Substitutions in a minibinder against a Streptomyces histidine phosphatase family protein

The starting design is a 75-residue minibinder that lays two helices across its target, a histidine phosphatase family protein from Streptomyces. All structures and outcomes here come from computation, not measurement.

Target sequence: MSVDVPRNIVLLRHAKADWPQVADHERPLAERGRQDAPAAGEWLAGHGFSPQLTLCSTATRTRETWKLVVHQLPHRPKTVYEDRLYDAPPGQIIEVINETPDEVTDLLVIGHNPGMQSVAELLVGTAEQEAQERISRGFPTAAVAVLRHTGSWKSVESGRTHLTEFWAPHE

Starting binder: MPYRRYDEEEIEQMVRQFYRTVEELEEAIEEGRPRLIKIDLDAAYRIYRRVYESGSSEYDRELRRRLEEVLERLR

This is the structural model for those sequences.
Amino acid sequence: MSVDVPRNIVLLRHAKADWPQVADHERPLAERGRQDAPAAGEWLAGHGFSPQLTLCSTATRTRETWKLVVHQLPHRPKTVYEDRLYDAPPGQIIEVINETPDEVTDLLVIGHNPGMQSVAELLVGTAEQEAQERISRGFPTAAVAVLRHTGSWKSVESGRTHLTEFWAPHE
Amino acid sequence: MPYRRYDEEEIEQMVRQFYRTVEELEEAIEEGRPRLIKIDLDAAYRIYRRVYESGSSEYDRELRRRLEEVLERLR
């Protein structure tokens, strides 16, 4: 696959989680989160984002978010559950992104804050004005950022992407 | 309620991520990984700035000191 092909990095923060008496990794979605996650999926499908690969944190809340999102997509992508995305620092998230096979042109990454917000802030070099204004207000649960990158996955680094879209439920 | 950028839990999560980012940065320095050094240093600085701009004096001096220590290792 040519390294000059445009690629999309779609960042999704898991939907709102509940706080029952379980370990953090096992926290399930709250009812509001179960309502919000399908909306994120509908938005992705409606805007023509159909991932070829999904990298999803192993936490219950990210897995549950993905299950609800994927039902809204026209095609179910290959999904990898990646423990290195669980509550990960931004550098580790970017390293995971760098490992993506070059034949992938549309990548979905499902993770946690503050990592999702930090990765978006690090990777964005230029941005559509409205998307920049929205993301500057924060990166709420179930929010989606779409970053465009021209080049190999290995070349994804600080300042190399263009923020094309930002969406959040309830905004 | 008036608009707030971050609540206490969010600030604590940022502080925790700052320290984890610095740990990764220190490992990257030791392993000689210049791309990761650049990424982690930028990340640590941005997280620190976000905490600083939130007005949390509880963490400001601590994080600034830690960042300065890491910067000295890069000289």

The binder's first helix runs along the target's Asp87 to Gln92 stretch and reaches Pro114. Its second helix covers the target's Pro90, Ile94 and Leu122, with Arg35 and Arg50 pairing with the target's Glu157 and Glu121. From the loop between the helices, Arg33 forms a salt bridge with the target's Glu95. Each round makes substitutions in the best binder so far, the incumbent, and is compared with it.

Round 1. Y3S + T21P comes out far behind in the prediction. The variant cannot be placed reliably on the target. Binder Tyr3 has no stable contact to lose, while Thr21 grazes the target's Pro89 and Pro90. Proline is the likelier culprit, since it lacks the backbone NH needed within a helix.

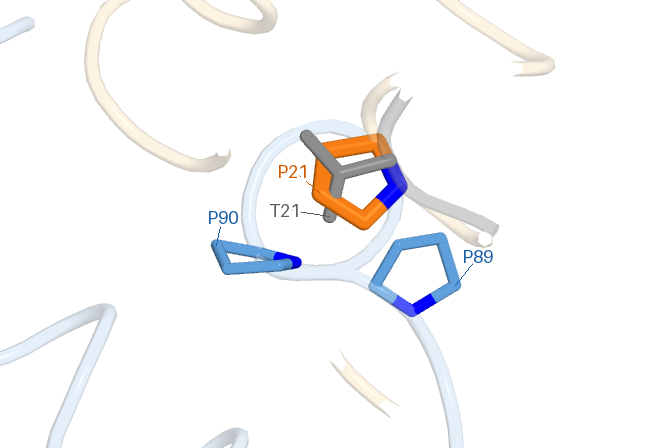
T21P near target Pro89 and Pro90, overlaid on the earlier pose, with the old side chain gray, the new one orange and target residues blue. Here and below, any dashes link polar atoms that lie close in one sampled model; the description keeps to bonds found in a majority of the models.

Round 2. R20I + E24L is less likely to bind, by the model. Ile20 rests on the target's Pro89 but gives up arginine's salt bridge and backbone hydrogen bond to target Asp87. Leu24 removes a negative charge near target Glu95, yet loses the hydrogen bond to target Gln92 and hardly reaches the surface. Binder Gln17 and Arg33 also lose polar contacts, so the modest hydrophobic gain seems a poor trade.

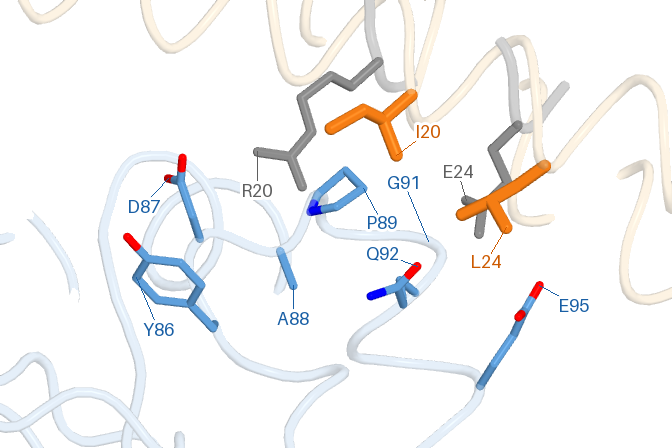
R20I and E24L with target Asp87, Pro89, Gln92 and Glu95.

Round 3. E24F + R33M + A43R + I47M falls far behind in the prediction. No dependable pose emerges. Methionine cannot keep Arg33's salt bridge to the target's Glu95, and phenylalanine cannot make Glu24's hydrogen bond. Binder Ala43 lies against the target's Pro90 and Leu122, where a long, charged arginine may not fit.

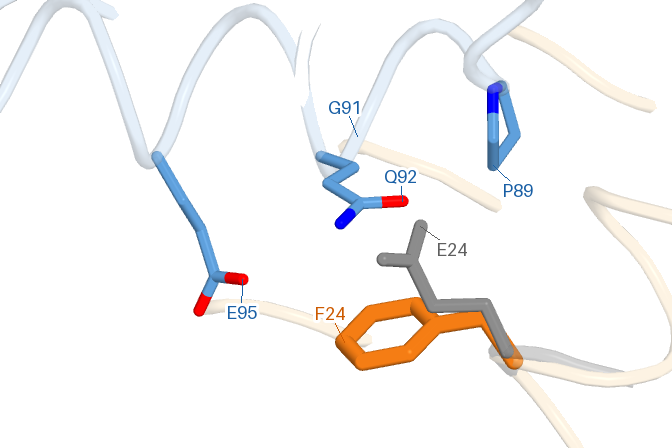
E24F overlaid on the earlier pose, near target Pro89, Gly91, Gln92 and Glu95.

Round 4. With T21S + I39Y + D42T + R50M, the model rates binding much less likely. The variant's placement is uncertain. Binder Ile39 normally meets the target's Ile94, a snug aliphatic pairing that tyrosine could crowd. Arg50's salt bridge to target Glu121 is also removed, and the effects cannot be separated.

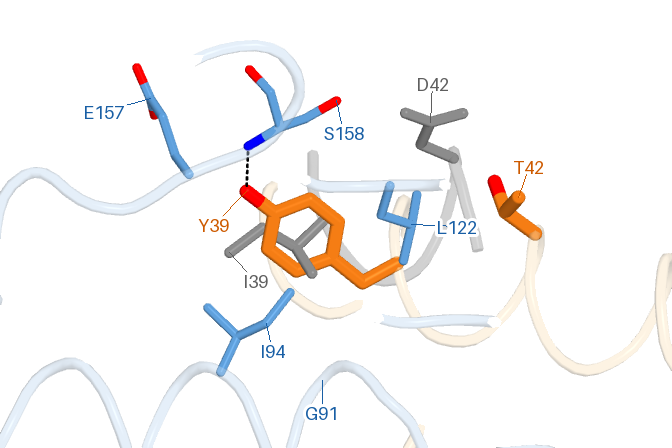
I39Y and D42T with target Ile94, Leu122 and Ser158.

Round 5. R16K + R35Y + D40M + D42Q is also much less likely to bind, by the model, which finds no convincing arrangement. The most obvious loss is binder Arg35, which hydrogen-bonds to the target's Asn98 and the backbone of Lys154 and Val156 while pairing with Glu157. Tyrosine has neither the charge nor the spread of donors to copy that.

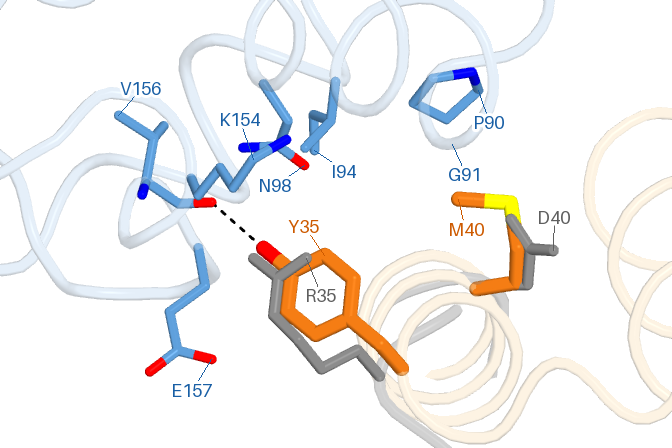
R35Y and D40M with target Gly91, Asn98, Lys154, Val156 and Glu157.

Round 6. Y6K + Q13L + R35L + L36W comes out behind in the prediction, without a trustworthy pose. Leucine cannot support binder Arg35's polar network, and tryptophan adds bulk where Leu36 lies against the target's Gly91 and Glu95. Tyr6, which hydrogen-bonds to target Gln117, is replaced too. Any of these could contribute.

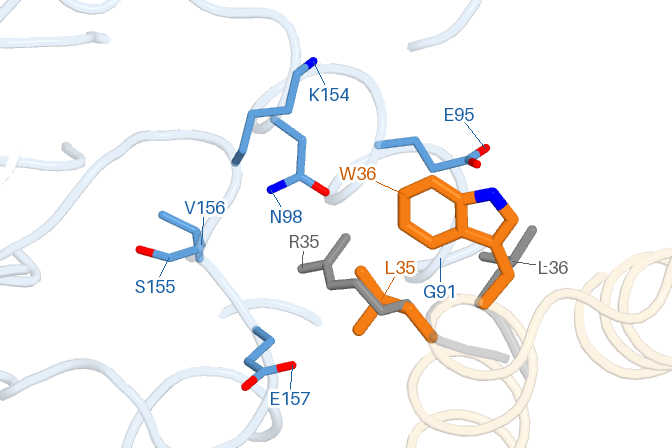
R35L and L36W overlaid on the earlier pose, near target Gly91, Glu95, Asn98 and Glu157.

Round 7. M14K + R20K + D40E + R46L comes out ahead in the prediction and becomes the incumbent. Lys20 keeps both polar links to the target's Asp87 and adds packing on Pro89, while Lys14 still touches target Pro114. The longer Glu40 reaches target Gly91, although it nears the like-charged Glu95. Leu46 spreads over the target's Ser118, Glu121 and Leu122, where arginine met only Leu122. This broader packing plausibly outweighs lost contacts at binder Tyr6, Leu36 and Asp42.

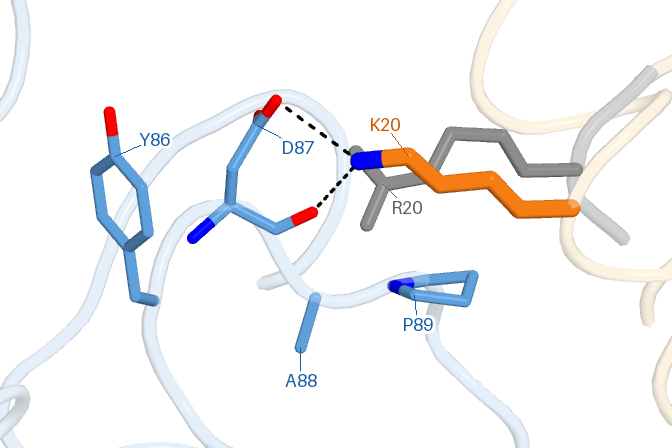
R20K with target Asp87, Ala88 and Pro89.

Round 8. E40L + A43N leaves the binder far less likely to bind, by the model, and its position is unresolved. Leucine changes the side chain lying on the target's Gly91, while asparagine brings a larger, polar group against target Pro90. Crowding at binder position 43 would fit round 3 as well, though neither round isolates it.

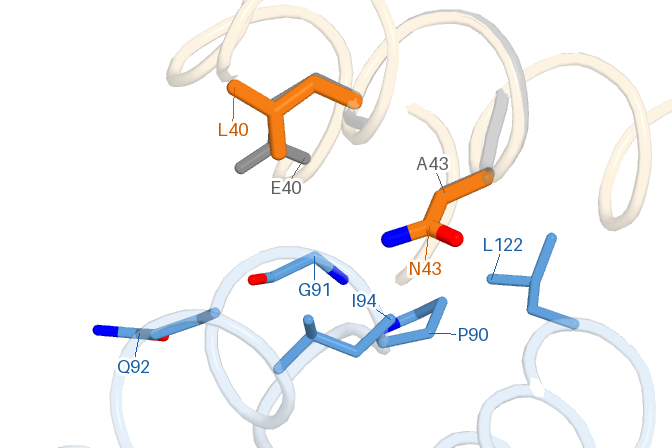
E40L and A43N overlaid on the earlier pose, near target Pro90, Gly91 and Leu122.

Round 9. Q17Y + Y45I is more likely to bind, by the model, and is carried forward. Tyr17 keeps glutamine's hydrogen bond to the backbone of target Ala88, and its packing extends from the target's Pro89 and Pro114 to Ala88, Pro90 and Gly115. Aromatic rings sit well against prolines. Binder Gln13, Thr21 and Glu24 gain contacts, while Leu46 and Ile47 lose some. Position 45 has no lasting contact either way, so Tyr17 is the likelier contributor.

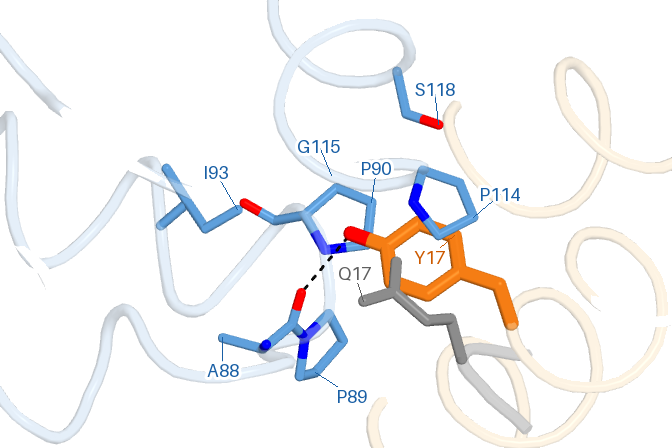
Q17Y with target Ala88, Pro89, Pro90, Pro114 and Gly115.

Round 10. The prediction puts Q13Y + K14Y + A43F + I47N far behind, with no reliable complex. Binder Gln13, which hydrogen-bonds to the backbone of target Asn113, is replaced, and a phenyl ring must fit where Ala43's methyl meets target Pro90. So much added bulk may keep the helices from seating.

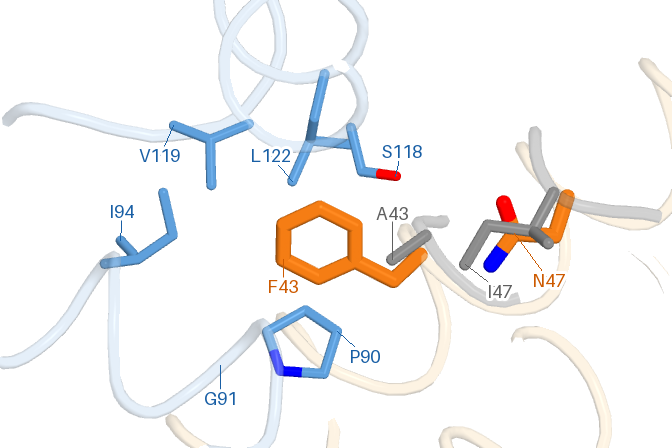
A43F and I47N with target Pro90, Ile94, Ser118 and Leu122.

Round 11. Q13E + K20Y + E24T moves ahead in the prediction and takes over as incumbent. Tyr20 gives up the salt bridge to the target's Asp87 but keeps the backbone hydrogen bond and packs on both Asp87 and Pro89. Glu13 and Thr24 lose their hydrogen bonds while staying on target Pro114 and Pro89, respectively. The binder's tail also engages, with Met1 on target Glu133 and Tyr3 on target Glu121 and Ser136. Added packing appears to compensate for the polar losses.

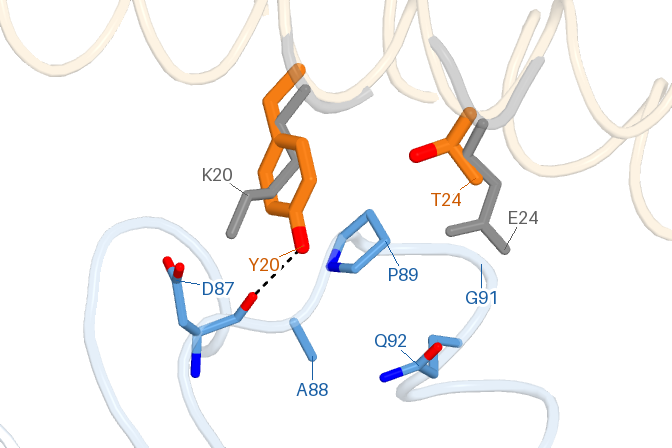
K20Y and E24T with target Asp87, Pro89 and Gln92.

Round 12. By the model, Y20F + R33I is less likely to bind. Phe20 packs on the target's Asp87, Ala88 and Pro89, but without a hydroxyl it loses the backbone hydrogen bond. Ile33 drops the salt bridge to target Glu95, and binder Leu36 loses touch with that residue too. Either polar loss could explain the result.

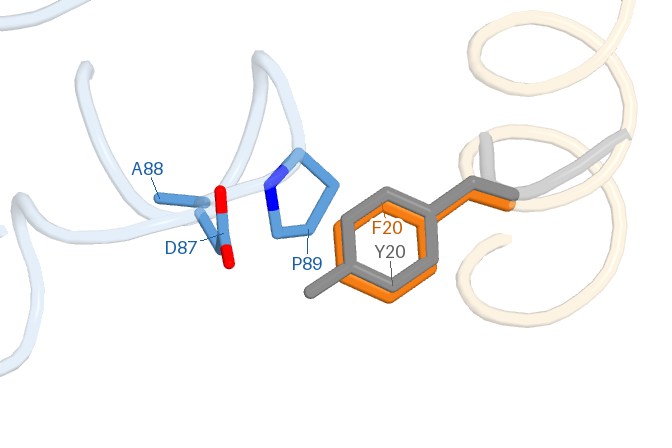
Y20F with target Asp87, Ala88 and Pro89.

Round 13. R4K + L36E + A43S trails far behind in the prediction. Lys4 preserves arginine's contacts with the target's Arg137, and Ser43 still touches target Pro90. Glu36, however, loses leucine's packing on the target's Gly91 and Glu95, and binder Arg33's salt bridge and some tail contacts disappear. Putting an acid beside target Glu95 is a plausible cause.

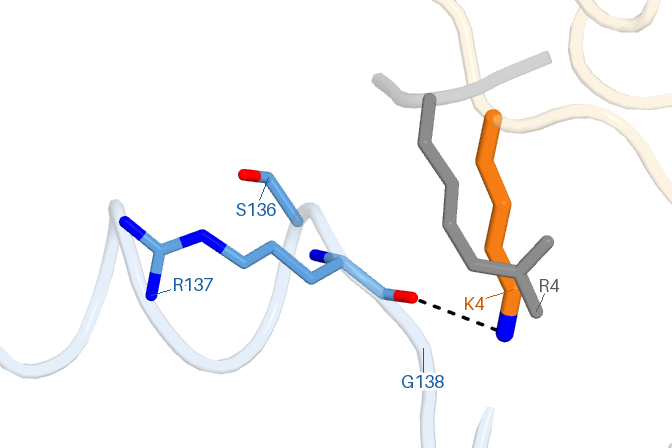
R4K with target Ser136, Arg137 and Gly138.

Round 14. Y20R + L36I makes binding much less likely, by the model. Arg20 restores the salt bridge to the target's Asp87 and keeps the backbone hydrogen bond, but leaves Pro89. The beta-branched Ile36 touches target Glu95 but no longer Gly91, and binder Glu40 loses contact with target Pro90. Poorer coverage of this stretch may matter, though these small shifts don't fully explain so large a drop.

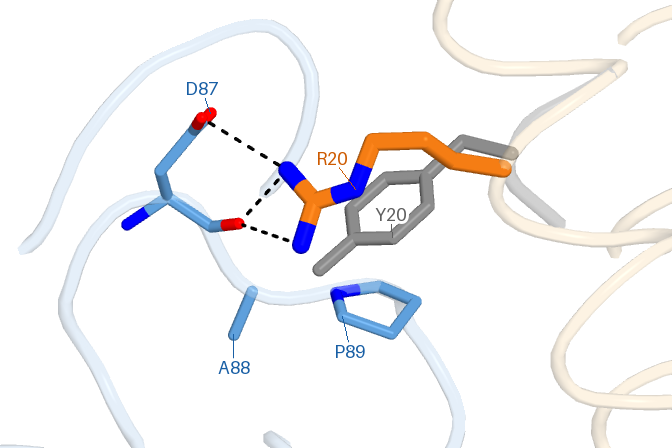
Y20R with target Asp87, Ala88 and Pro89.

Round 15. Y17I + R50Y comes out far behind in the prediction, and no clear pose is found. Isoleucine can neither hydrogen-bond to the backbone of target Ala88 nor offer Tyr17's broad face to the surrounding prolines. Tyr50 also removes the salt bridge to target Glu121, so the blame may be shared.

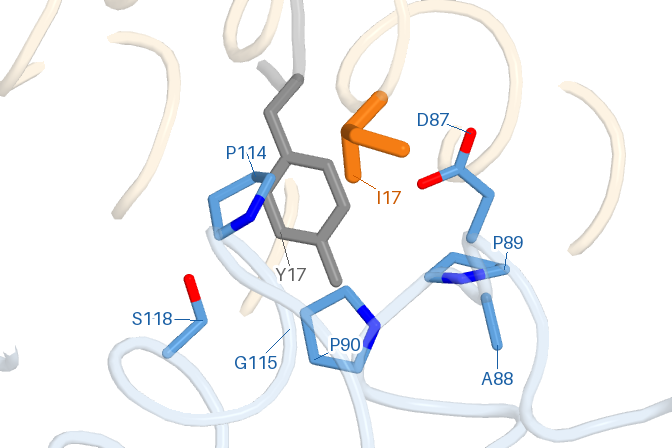
Y17I with target Ala88, Pro89, Pro90 and Pro114.

Round 16. P2V + Y3R + R33E + A43V is far less likely to bind, by the model. The variant has no settled placement. Glu33 would face the target's Glu95 with a like charge, and valine adds branching against target Pro90. Binder Tyr3, which contacts the target's Glu121, Gln132 and Ser136, changes as well.

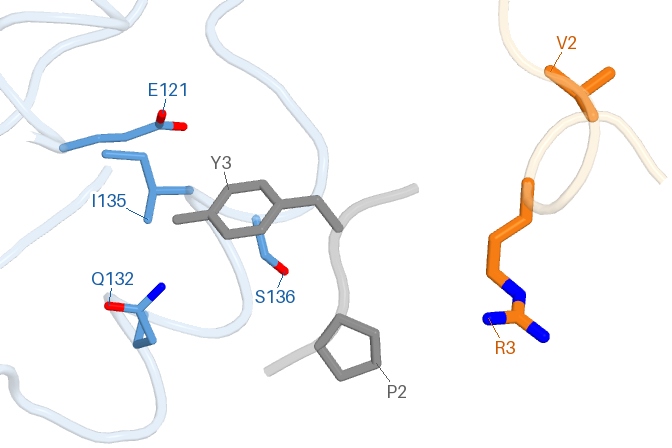
P2V and Y3R overlaid on the earlier pose, near target Glu121, Gln132 and Ser136.

Round 17. P2A + R33I + L36G + D42E ends up far behind in the prediction, again without a credible pose. The binder loses both Arg33's charge and Leu36's packing at the target's Glu95, and glycine may loosen the helix. Lengthening Asp42 could also disturb its hydrogen bond to target Ser158.

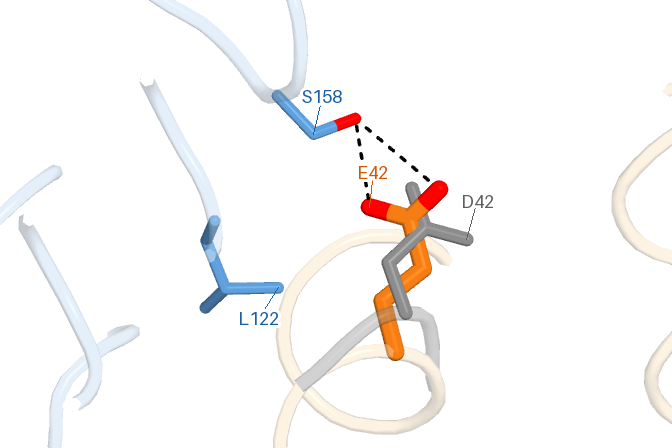
D42E with target Leu122 and Ser158.

Round 18. Y3S + R50M comes out ahead in the prediction and is kept. Ser3 gives up tyrosine's contacts, and Met50 trades the salt bridge to the target's Glu121 for packing on Gln117 and Glu121. The binder's tail rearranges: Arg4 leaves target Arg137 to pair with Glu121 and hydrogen-bond to the Ser136 backbone, while Tyr6 regains its bond to target Gln117. Both substitutions appeared in losing variants, in rounds 1 and 4, suggesting that their companions or the surrounding sequence mattered there.

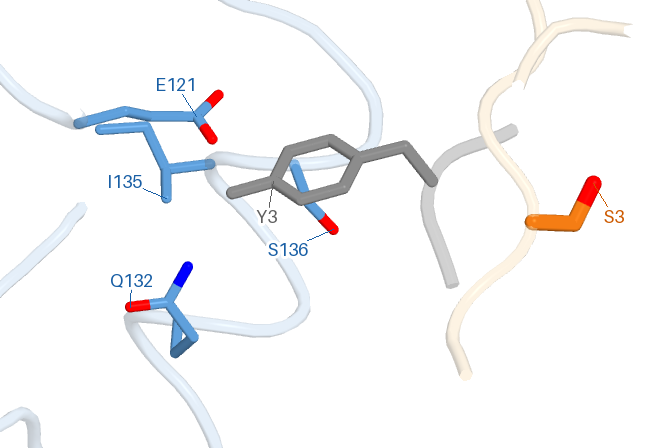
Y3S with target Glu121, Gln132 and Ser136.

The best design overall combines the substitutions of rounds 7, 9, 11 and 18. By the model, it is far more likely to bind than the start, and its interface is predicted with confidence.

Final binder: MPSRRYDEEEIEEKVRYFYYTVETLEEAIEEGRPRLIKIELDAAILIYRMVYESGSSEYDRELRRRLEEVLERLR

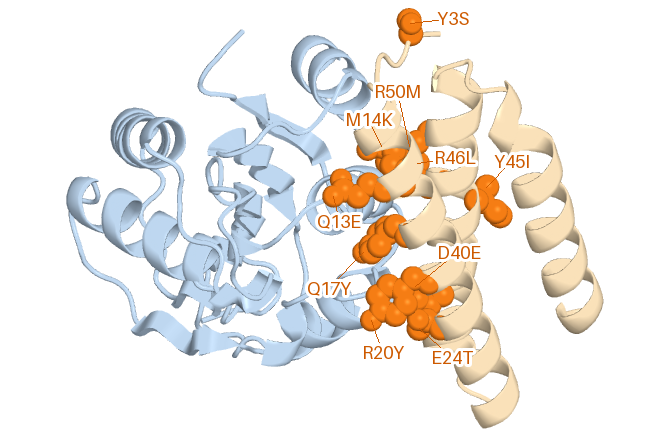
The whole final complex, with the target pale blue, the binder pale orange and side chains that differ from the start as orange spheres.

What does this target want? No substitution was tested alone, so these preferences are inferences. On the binder's first helix, the predictions favor tyrosines at positions 17 and 20, which cover the target's proline-rich patch while hydrogen-bonding to the backbone of Ala88 and Asp87. Purely hydrophobic replacements appear only in losing variants, as does proline at binder position 21.

Around the target's Glu95, Asn98 and Glu157, the predictions favor keeping binder Arg33 and Arg35 and avoiding acids at positions 33 and 36. Along the second helix, they favor Leu36 over target Gly91, Ile39 on target Ile94, and a small Ala43 against target Pro90 and Leu122. Every variant with something larger at position 43 falls far behind. Binder Glu40 and Asp42 add hydrogen bonds to the target's Gly91 backbone and Ser158.

Near the target's Gln117, Glu121 and Leu122, the predictions favor nonpolar side chains at binder positions 46 and 50, leucine and methionine here, with Arg4 in the tail supplying the positive partner for Glu121.